# Nanobody recognition of a DnaK suppressor protein-like domain

The target is a DnaK suppressor protein-like N-terminal domain-containing protein from Gammaproteobacteria: MSDLLAQKDNLEARYAELNQRLQAIHQDYANGLDADSEERAQQLQNEEVLAEIRRVTQEDLAKVAQDLERVKQLLAE

The starting nanobody, numbered sequentially rather than by an antibody scheme: QVQLQESGGGLVQPGGSLRLSCAASGSIFSNDVVGWYRQAPGKQREPVAISLSRPQPSYAEPVKGRFTISRDNAQNKVYLQMNSLKPEDTAVYYCWLFDLESKRISWGQGTQVTVSS

Folding the sequences together gives this model.
Amino acid sequence: MSDLLAQKDNLEARYAELNQRLQAIHQDYANGLDADSEERAQQLQNEEVLAEIRRVTQEDLAKVAQDLERVKQLLAE
Amino acid sequence: QVQLQESGGGLVQPGGSLRLSCAASGSIFSNDVVGWYRQAPGKQREPVAISLSRPQPSYAEPVKGRFTISRDNAQNKVYLQMNSLKPEDTAVYYCWLFDLESKRISWGQGTQVTVSS
Repeated sequence: MSDLLAQKDNLEARYAELNQRLQAIHQDYANGLDADSEERAQQLQNEEVLAEIRRVTQEDLAKVAQDLERVKQLLAE
Repeated sequence: QVQLQESGGGLVQPGGSLRLSCAASGSIFSNDVVGWYRQAPGKQREPVAISLSRPQPSYAEPVKGRFTISRDNAQNKVYLQMNSLKPEDTAVYYCWLFDLESKRISWGQGTQVTVSS
């Protein structure tokens, strides 16, 4: 019982952490339409990294959601 | 803003190993995302490895089982252990850090890795 509750708490904390990371990645690039081609090239380069972080973070979220569902089912019997 | 500097590159024989280091000028926090990219001559940059604070790292398919990313946040360093090196691993390797607080990406200047007999 207490071990399952601790697992649930850890998974919930991890879920929140991963969502915070996704929010940081989804920060608005409203000024990305700048006419400066060098600044735009840097933004595109950064977008490749951000896309990779998003992909990995979303994969991790899916695994955490599965584990959290399993733990919640075990707690509910 | 964090500055990154790679080291540990060089010439190595096929099947050999190298350990790349990436020194950060400031703190690496546990929630920061770190990783490695590489770029071979005439090719587009490609991801190599990405480390999140708690889950298993993610690796590009060509390097799975051969490369290991790790980090030492206390010493502000990121590492890439490269084993069983192949000629196709020849590239300039760049470390990067995504600072979650500032939402900025820092890039290193790169270190050359050449795998050749």

All structures here are computed, and every effect on binding is a judgment drawn from the modelled interface, not a measurement.

## CDR2 and CDR3 against the target's helices

Round 1 makes two replacements in the binder, S53->D in CDR2 and L100->Y in CDR3. The serine hydrogen-bonds to target E17, and the leucine rests on target R21 and A24. The pair is a predicted gain for binding, and this design becomes the parent, the best so far, on which the next round builds. Binder D53 forms salt bridges with target R14 and R21, while Y100 lies against R21 and I25. The charge pairing may outweigh the aspartate's closeness to target E17, though the tyrosine could equally contribute.

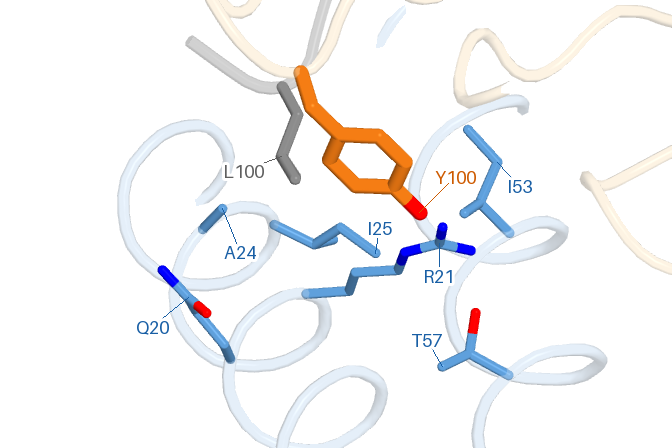
L100->Y near target R21, A24 and I25, with the old side chain gray, the new one orange and target residues blue. Dashes in these pictures mark polar contacts in a single prediction; only those that persist from model to model count as bonds in the text.

Round 2 tries I50->P and R54->S, both in CDR2. The isoleucine sits against target E52, I53 and V56, and the arginine lies near the like-charged target R14. As a result of the pair, predicted affinity decreases, and the parent stays. The model cannot place this binder with confidence, so there are no new contacts to read. Proline lacks a backbone NH and might distort the strand, but the serine cannot be excluded as a cause.

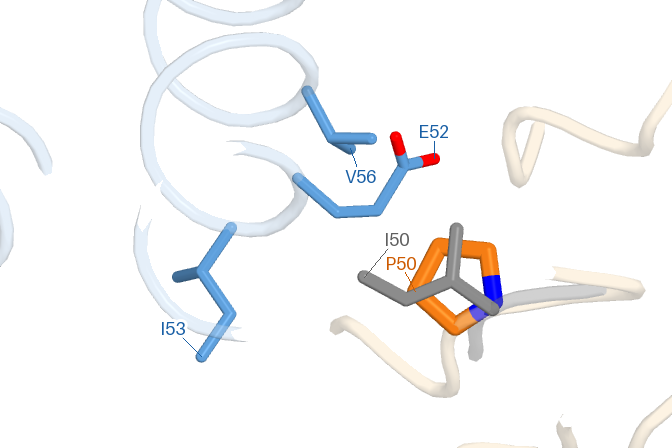
I50->P beside target E52, I53 and V56.

Round 3 combines S58->D with K103->G. The serine touches target V56, while the lysine lies on target A24 and D28 and hydrogen-bonds to Q27. The modelled outcome leaves the complex about as stable as before, and neither replacement is kept. Binder D58 gains a salt bridge to target R55 but also approaches the acidic E52 and E59, and G103 makes little contact. Attraction and repulsion may roughly cancel around the aspartate.

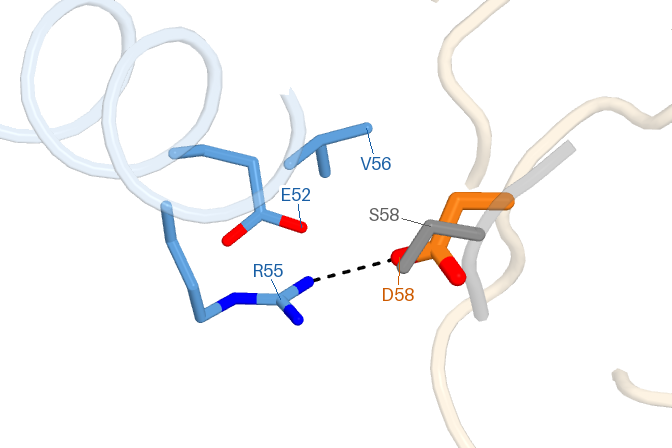
S58->D with target E52, R55 and V56.

## CDR3 and its neighbours

Round 4 makes the single replacement F98->Y, where the binder's ring lies on target L50 and I53. By the prediction, this is a gain for binding, and Y98 enters the parent. The tyrosine keeps both hydrophobic contacts. Its hydroxyl may suit the polar edge of this patch, but no new hydrogen bond appears in this model, so the contacts do not explain the gain.

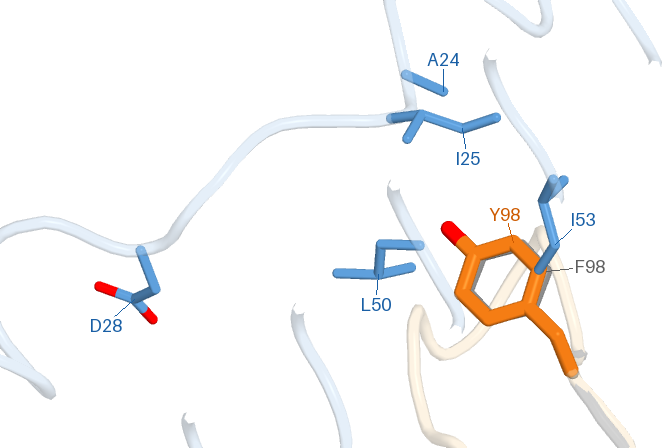
F98->Y among target I25, D28, L50 and I53.

Round 5 pairs Y100->L with I105->H. The tyrosine touches target R21 and I25, and the isoleucine covers target N46, V49 and L50. With these replacements, computed affinity falls sharply, and the parent is retained. No reliable binding pose emerges. Since the starting binder docks with leucine at 100, suspicion falls more on the polar histidine facing a largely hydrophobic patch, although it is not tested alone.

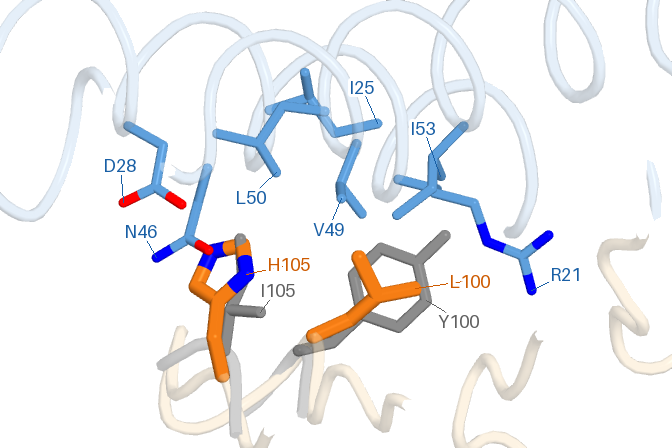
I105->H and Y100->L, with target R21, I25, N46, V49 and L50.

Round 6 shortens two side chains through R54->G and I105->V. The arginine lies against target R14, and the isoleucine again contacts target N46, V49 and L50. The predicted outcome is a complex of much the same stability, so the parent stands. Binder G54 only grazes target R14, while V105 keeps N46 and V49 and gives up L50. A smaller aliphatic residue appears adequate at 105, unless relief of the arginine repulsion masks a cost.

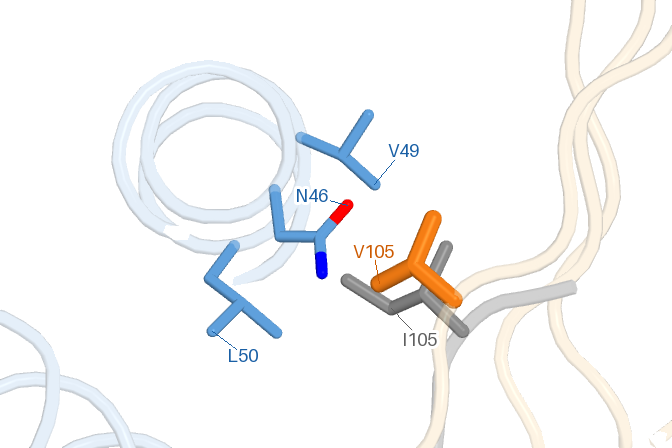
I105->V facing target N46, V49 and L50.

## The CDR2 tip and the CDR3 aromatics

Round 7 introduces V33->A in CDR1 and P55->I in CDR2. The valine touches target I53, and the proline has no consistent partner in this parent. The model counts the pair as a gain for binding, and both are carried forward. Binder A33 still meets target I53, and I55 reaches target D60. The backbones of binder D53 and R54 now hydrogen-bond to target R21 and R14 respectively, although the D53 salt bridge to R14 is lost. Removing the proline may let the loop settle, or the smaller alanine may make room.

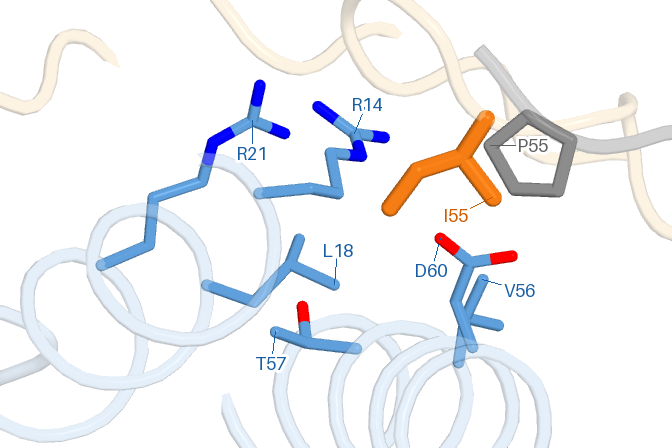
P55->I near target R14, L18, V56 and D60.

Round 8 replaces two tyrosines, with Y98->S and Y100->K. In the current parent, binder Y98 rests on target L50 and I53 and also hydrogen-bonds to the backbone of target H26, while Y100 touches target I25. Predicted affinity decreases as a result, and both tyrosines are retained. The serine scarcely reaches target I53, and the lysine only brushes the like-charged R21. Losing two rings probably leaves this hydrophobic surface poorly covered.

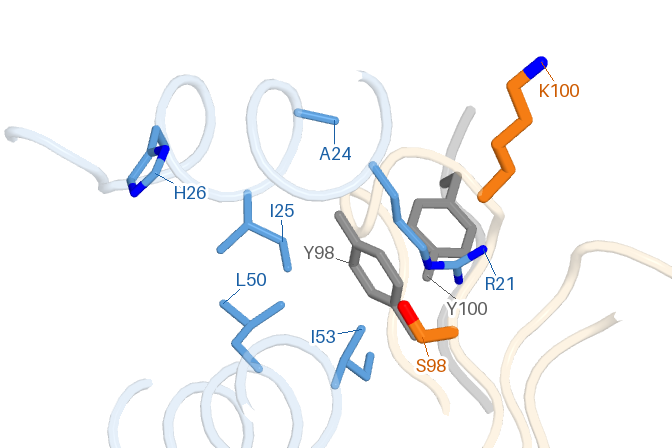
Y98->S and Y100->K, with target R21, I25, H26, L50 and I53.

Round 9 tests I55->Y with Y98->F. The isoleucine contacts target D60, and the tyrosine bridges target L50, I53 and the H26 backbone. In the model, the pair destabilizes the complex and is set aside. Binder F98 keeps the hydrophobic contacts but cannot form the hydrogen bond, a change consistent with the preference for tyrosine in round 4. Binder Y55 turns to target R14, and the backbone hydrogen bonds of binder D53 and R54 disappear, so both sites may share the cost.

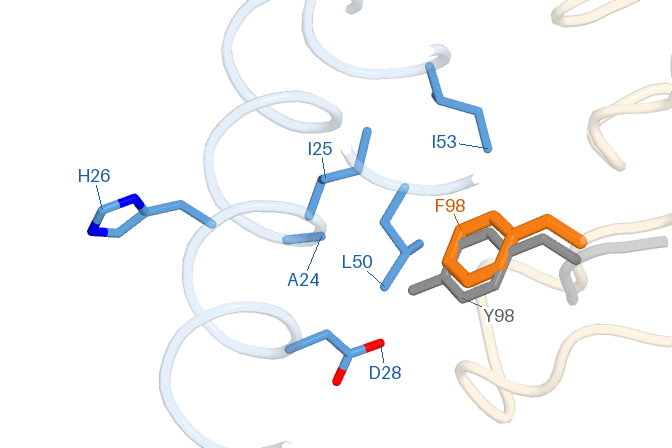
Y98->F near target H26, L50 and I53.

Round 10 repeats I55->Y, this time with K103->H. The isoleucine touches target D60, and the lysine now lies against target H26 and hydrogen-bonds to the backbone of A24. This combination is a computed loss for binding, and the parent is unchanged. Binder H103 finds a hydrogen bond to target D28, but Y55 again moves to target R14 and the same two backbone bonds vanish. The repeated pattern suggests that a bulky ring at 55 displaces the CDR2 tip.

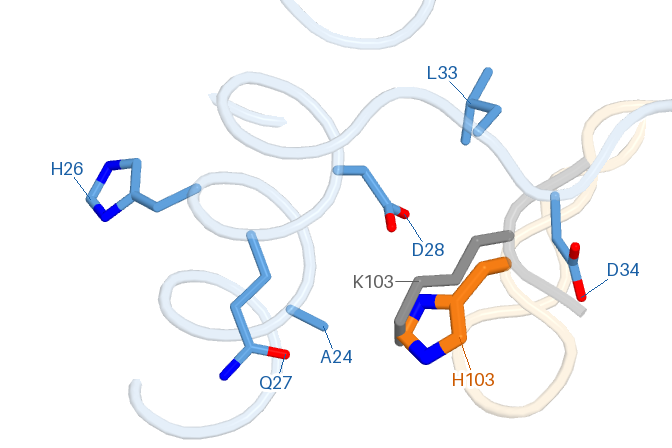
K103->H beside target A24, H26, Q27 and D28.

Round 11 makes I50->E and R54->K. The isoleucine covers target E52, I53 and V56. The arginine forms a salt bridge with target E17, lies near R14 and R21, and bonds to R14 through its backbone. Affinity is expected to decrease as a result, and neither replacement is adopted. Binder K54 preserves only the salt bridge, while E50 leaves the two hydrophobic partners and sits against target E52. Trading nonpolar contact for charge repulsion is a likely cause.

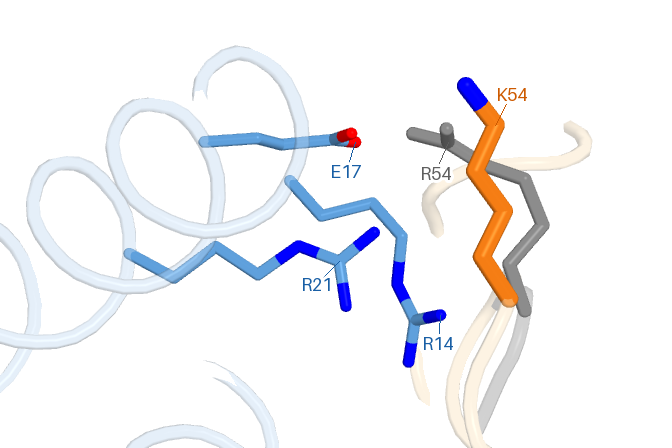
R54->K with target R14, E17 and R21.

## The centre of the helical face and its margins

Round 12 combines Y100->F with S102->I. The tyrosine touches target I25, whereas the serine has no regular contact. The predicted outcome is a less stable complex, so the parent stays. Binder F100 touches target R21, I25 and I53, and I102 remains without a partner. The contacts do not account for the loss, which might reflect the missing hydroxyl or the effect of isoleucine on the loop's shape.

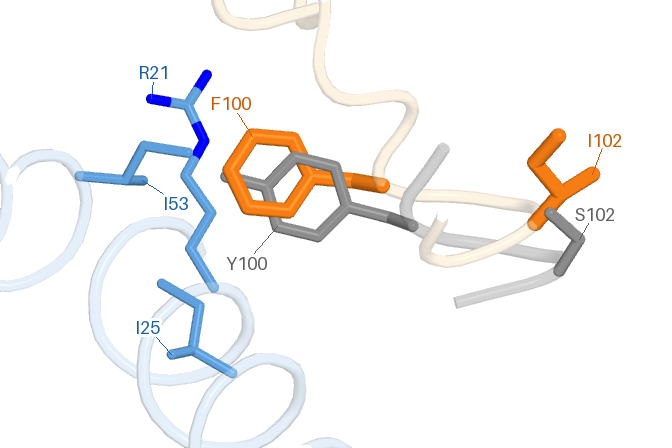
Y100->F and S102->I, with target R21, I25 and I53.

Round 13 changes one residue, I50->W, at the binder position that meets target E52, I53 and V56. The prediction is a large loss for binding, and isoleucine is retained. Tryptophan keeps target E52 and V56 but loses I53, and binder P47 parts from target E52. The site seems to need a particular shape, and the broad indole probably holds the surfaces apart.

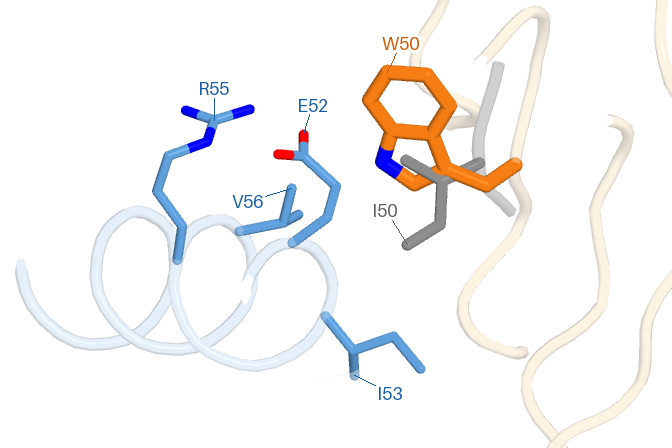
I50->W against target E52, I53, R55 and V56.

Round 14 is another single replacement, K103->T, removing a side chain that touches target H26 and bonds to the A24 backbone. Modelled affinity decreases as a result, and the parent stands. Threonine makes only glancing contact with target A24, and binder P47 and L52 lose target E52 and I53 respectively. The lysine's contacts may not be the whole explanation, since glycine was tolerated here in round 3, albeit in a pair. A β-branched residue may suit this loop poorly.

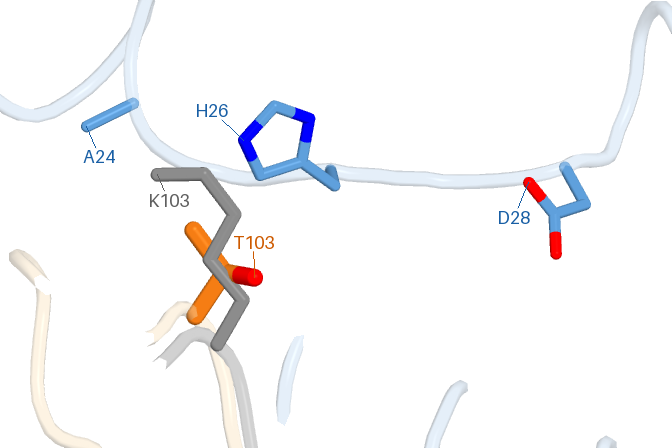
K103->T near target A24, H26 and D28.

Round 15 enlarges two residues through A33->M and I50->Y. The alanine touches target I53, and the isoleucine spans target E52, I53 and V56. In the computed outcome, the complex is strongly destabilized, and both replacements are dropped. Binder M33 adds contact with target R21, but Y50 keeps only E52, and the CDR2 backbone bonds to target R14 and R21 are lost. The result resembles round 13 and again suggests crowding, to which methionine may add.

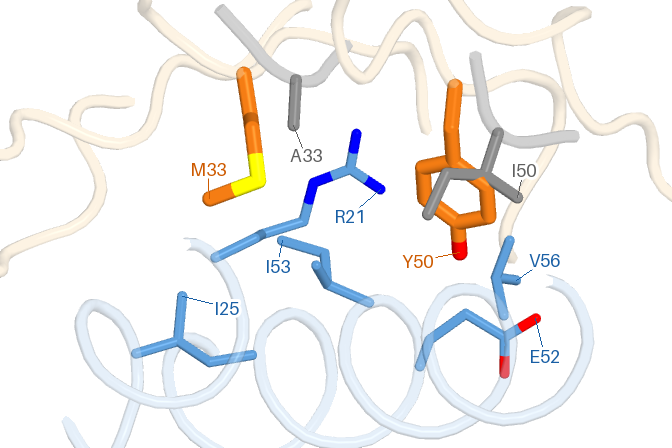
I50->Y and A33->M, with target R21, E52, I53 and V56.

Round 16 trims the CDR2 tip with R54->A and I55->V. The arginine pairs with target E17 and bonds through its backbone to R14, and the isoleucine reaches target D60. The model reads this as a loss for binding, and the parent is kept. Neither shorter residue holds a lasting contact, and binder D53 loses its backbone bond to target R21. Glycine at 54 was tolerated in round 6, so the arginine may matter only in the loop as rearranged in round 7, or valine may simply be too short.

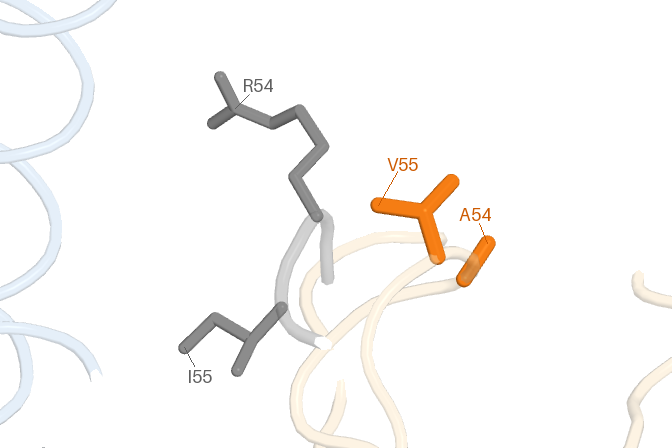
I55->V and R54->A, with the old binder laid onto the new pose and no target residue near enough to draw.

## The CDR3 flank and the base of CDR2

Round 17 brings together K103->G and I105->V. The lysine contacts target H26 and the A24 backbone, and the isoleucine lies on target N46, V49 and L50. As a result of the pair, predicted affinity increases, and this design becomes the parent. Binder G103 only skims target H26 and Q27, and V105 keeps N46 and V49. New contacts do not explain the gain, though a flexible glycine and less bulk may help CDR3 seat itself. Each replacement appeared earlier in a neutral pair, so partner and background seem to matter.

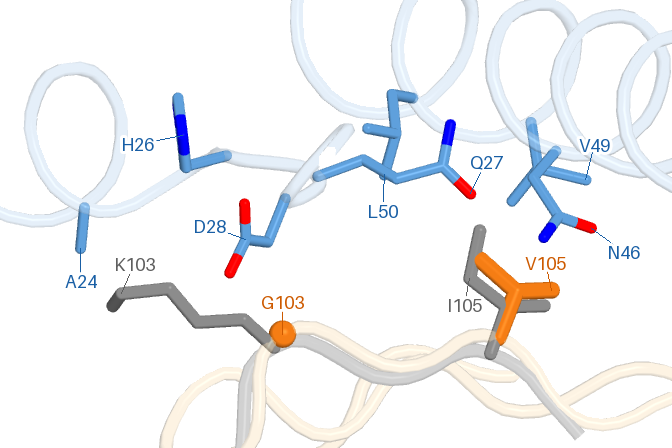
I105->V and K103->G, with target H26, Q27, N46, V49 and L50.

Round 18 tries I50->T and Y100->K. The isoleucine rests on target E52, I53 and V56, and the tyrosine on target I25. The pair is predicted to destabilize the complex and is not carried forward. Binder T50 hydrogen-bonds to target E52 and keeps V56 but loses I53. Binder K100 finds no stable partner, and Y98 loses its bond to the target's H26 backbone. Added polar contacts apparently fail to repay these losses.

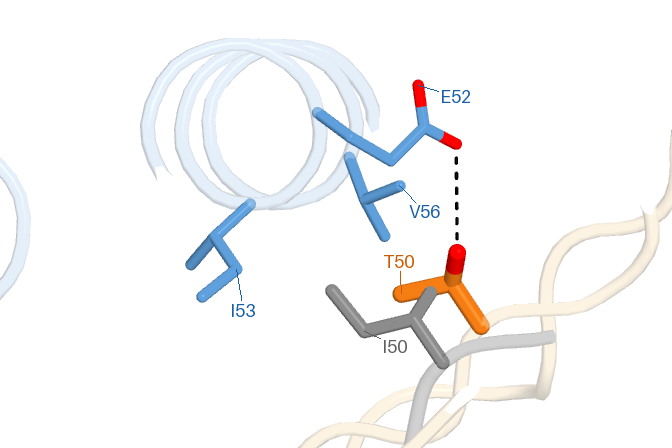
I50->T beside target E52, I53 and V56.

Round 19 makes I50->F and Y100->R, again replacing the isoleucine on target E52, I53 and V56 and the tyrosine on target I25. Together they are a large predicted loss for binding, and the parent stays. Binder F50 keeps all three partners, but R100 hardly reaches target Q20 and A24. The CDR2 tip also loses its backbone bonds to target R14 and R21 and its contact with D60. The ring may shift the binder even while preserving local contacts, and arginine is probably ill suited to the neighbourhood of target R21.

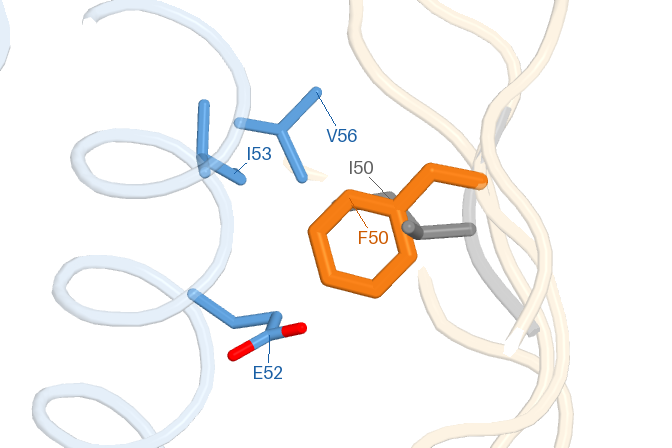
I50->F against target E52, I53 and V56.

## The interface as a whole

The best design overall comes from round 17 and carries V33->A, S53->D, P55->I, F98->Y, L100->Y, K103->G and I105->V. It is predicted to bind far better than the starting nanobody, with moderate confidence in the modelled interface.

Its sequence is: QVQLQESGGGLVQPGGSLRLSCAASGSIFSNDAVGWYRQAPGKQREPVAISLDRIQPSYAEPVKGRFTISRDNAQNKVYLQMNSLKPEDTAVYYCWLYDYESGRVSWGQGTQVTVSS

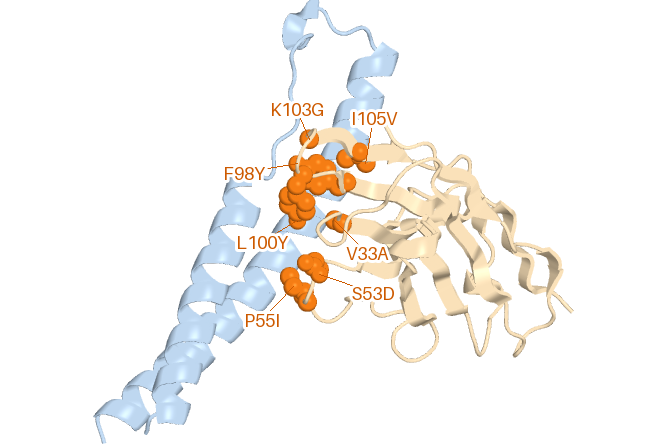
The whole final complex, with the target pale blue, the binder pale orange and side chains that differ from the start as orange spheres.

The predictions favor close-fitting cover of the target's hydrophobic residues V49, L50, I53 and V56. Binder I50 is central, as every design that replaces it fares worse, and those with an aromatic ring there fare far worse. Binder A33, L52 and W96 surround target I53. Tyrosine is favored at 98, where it can combine packing with a bond to the target's H26 backbone, and at 100, over target I25. Framework residues Y37 and W107 go untested but supply hydrogen bonds to the target's E48 backbone and to N46.

At the charged end of the site, the models favor binder D53, R54 and I55, with backbone bonds to target R21 and R14, a salt bridge to E17 and contact with D60. On the CDR3 flank, they favor glycine at 103 together with valine at 105. Much of this evidence comes from paired replacements, so the individual preferences are provisional. The predictions argue against aromatic, polar or proline residues at binder position 50, tyrosine at 55, positive charge at 100, threonine at 103 and histidine at 105.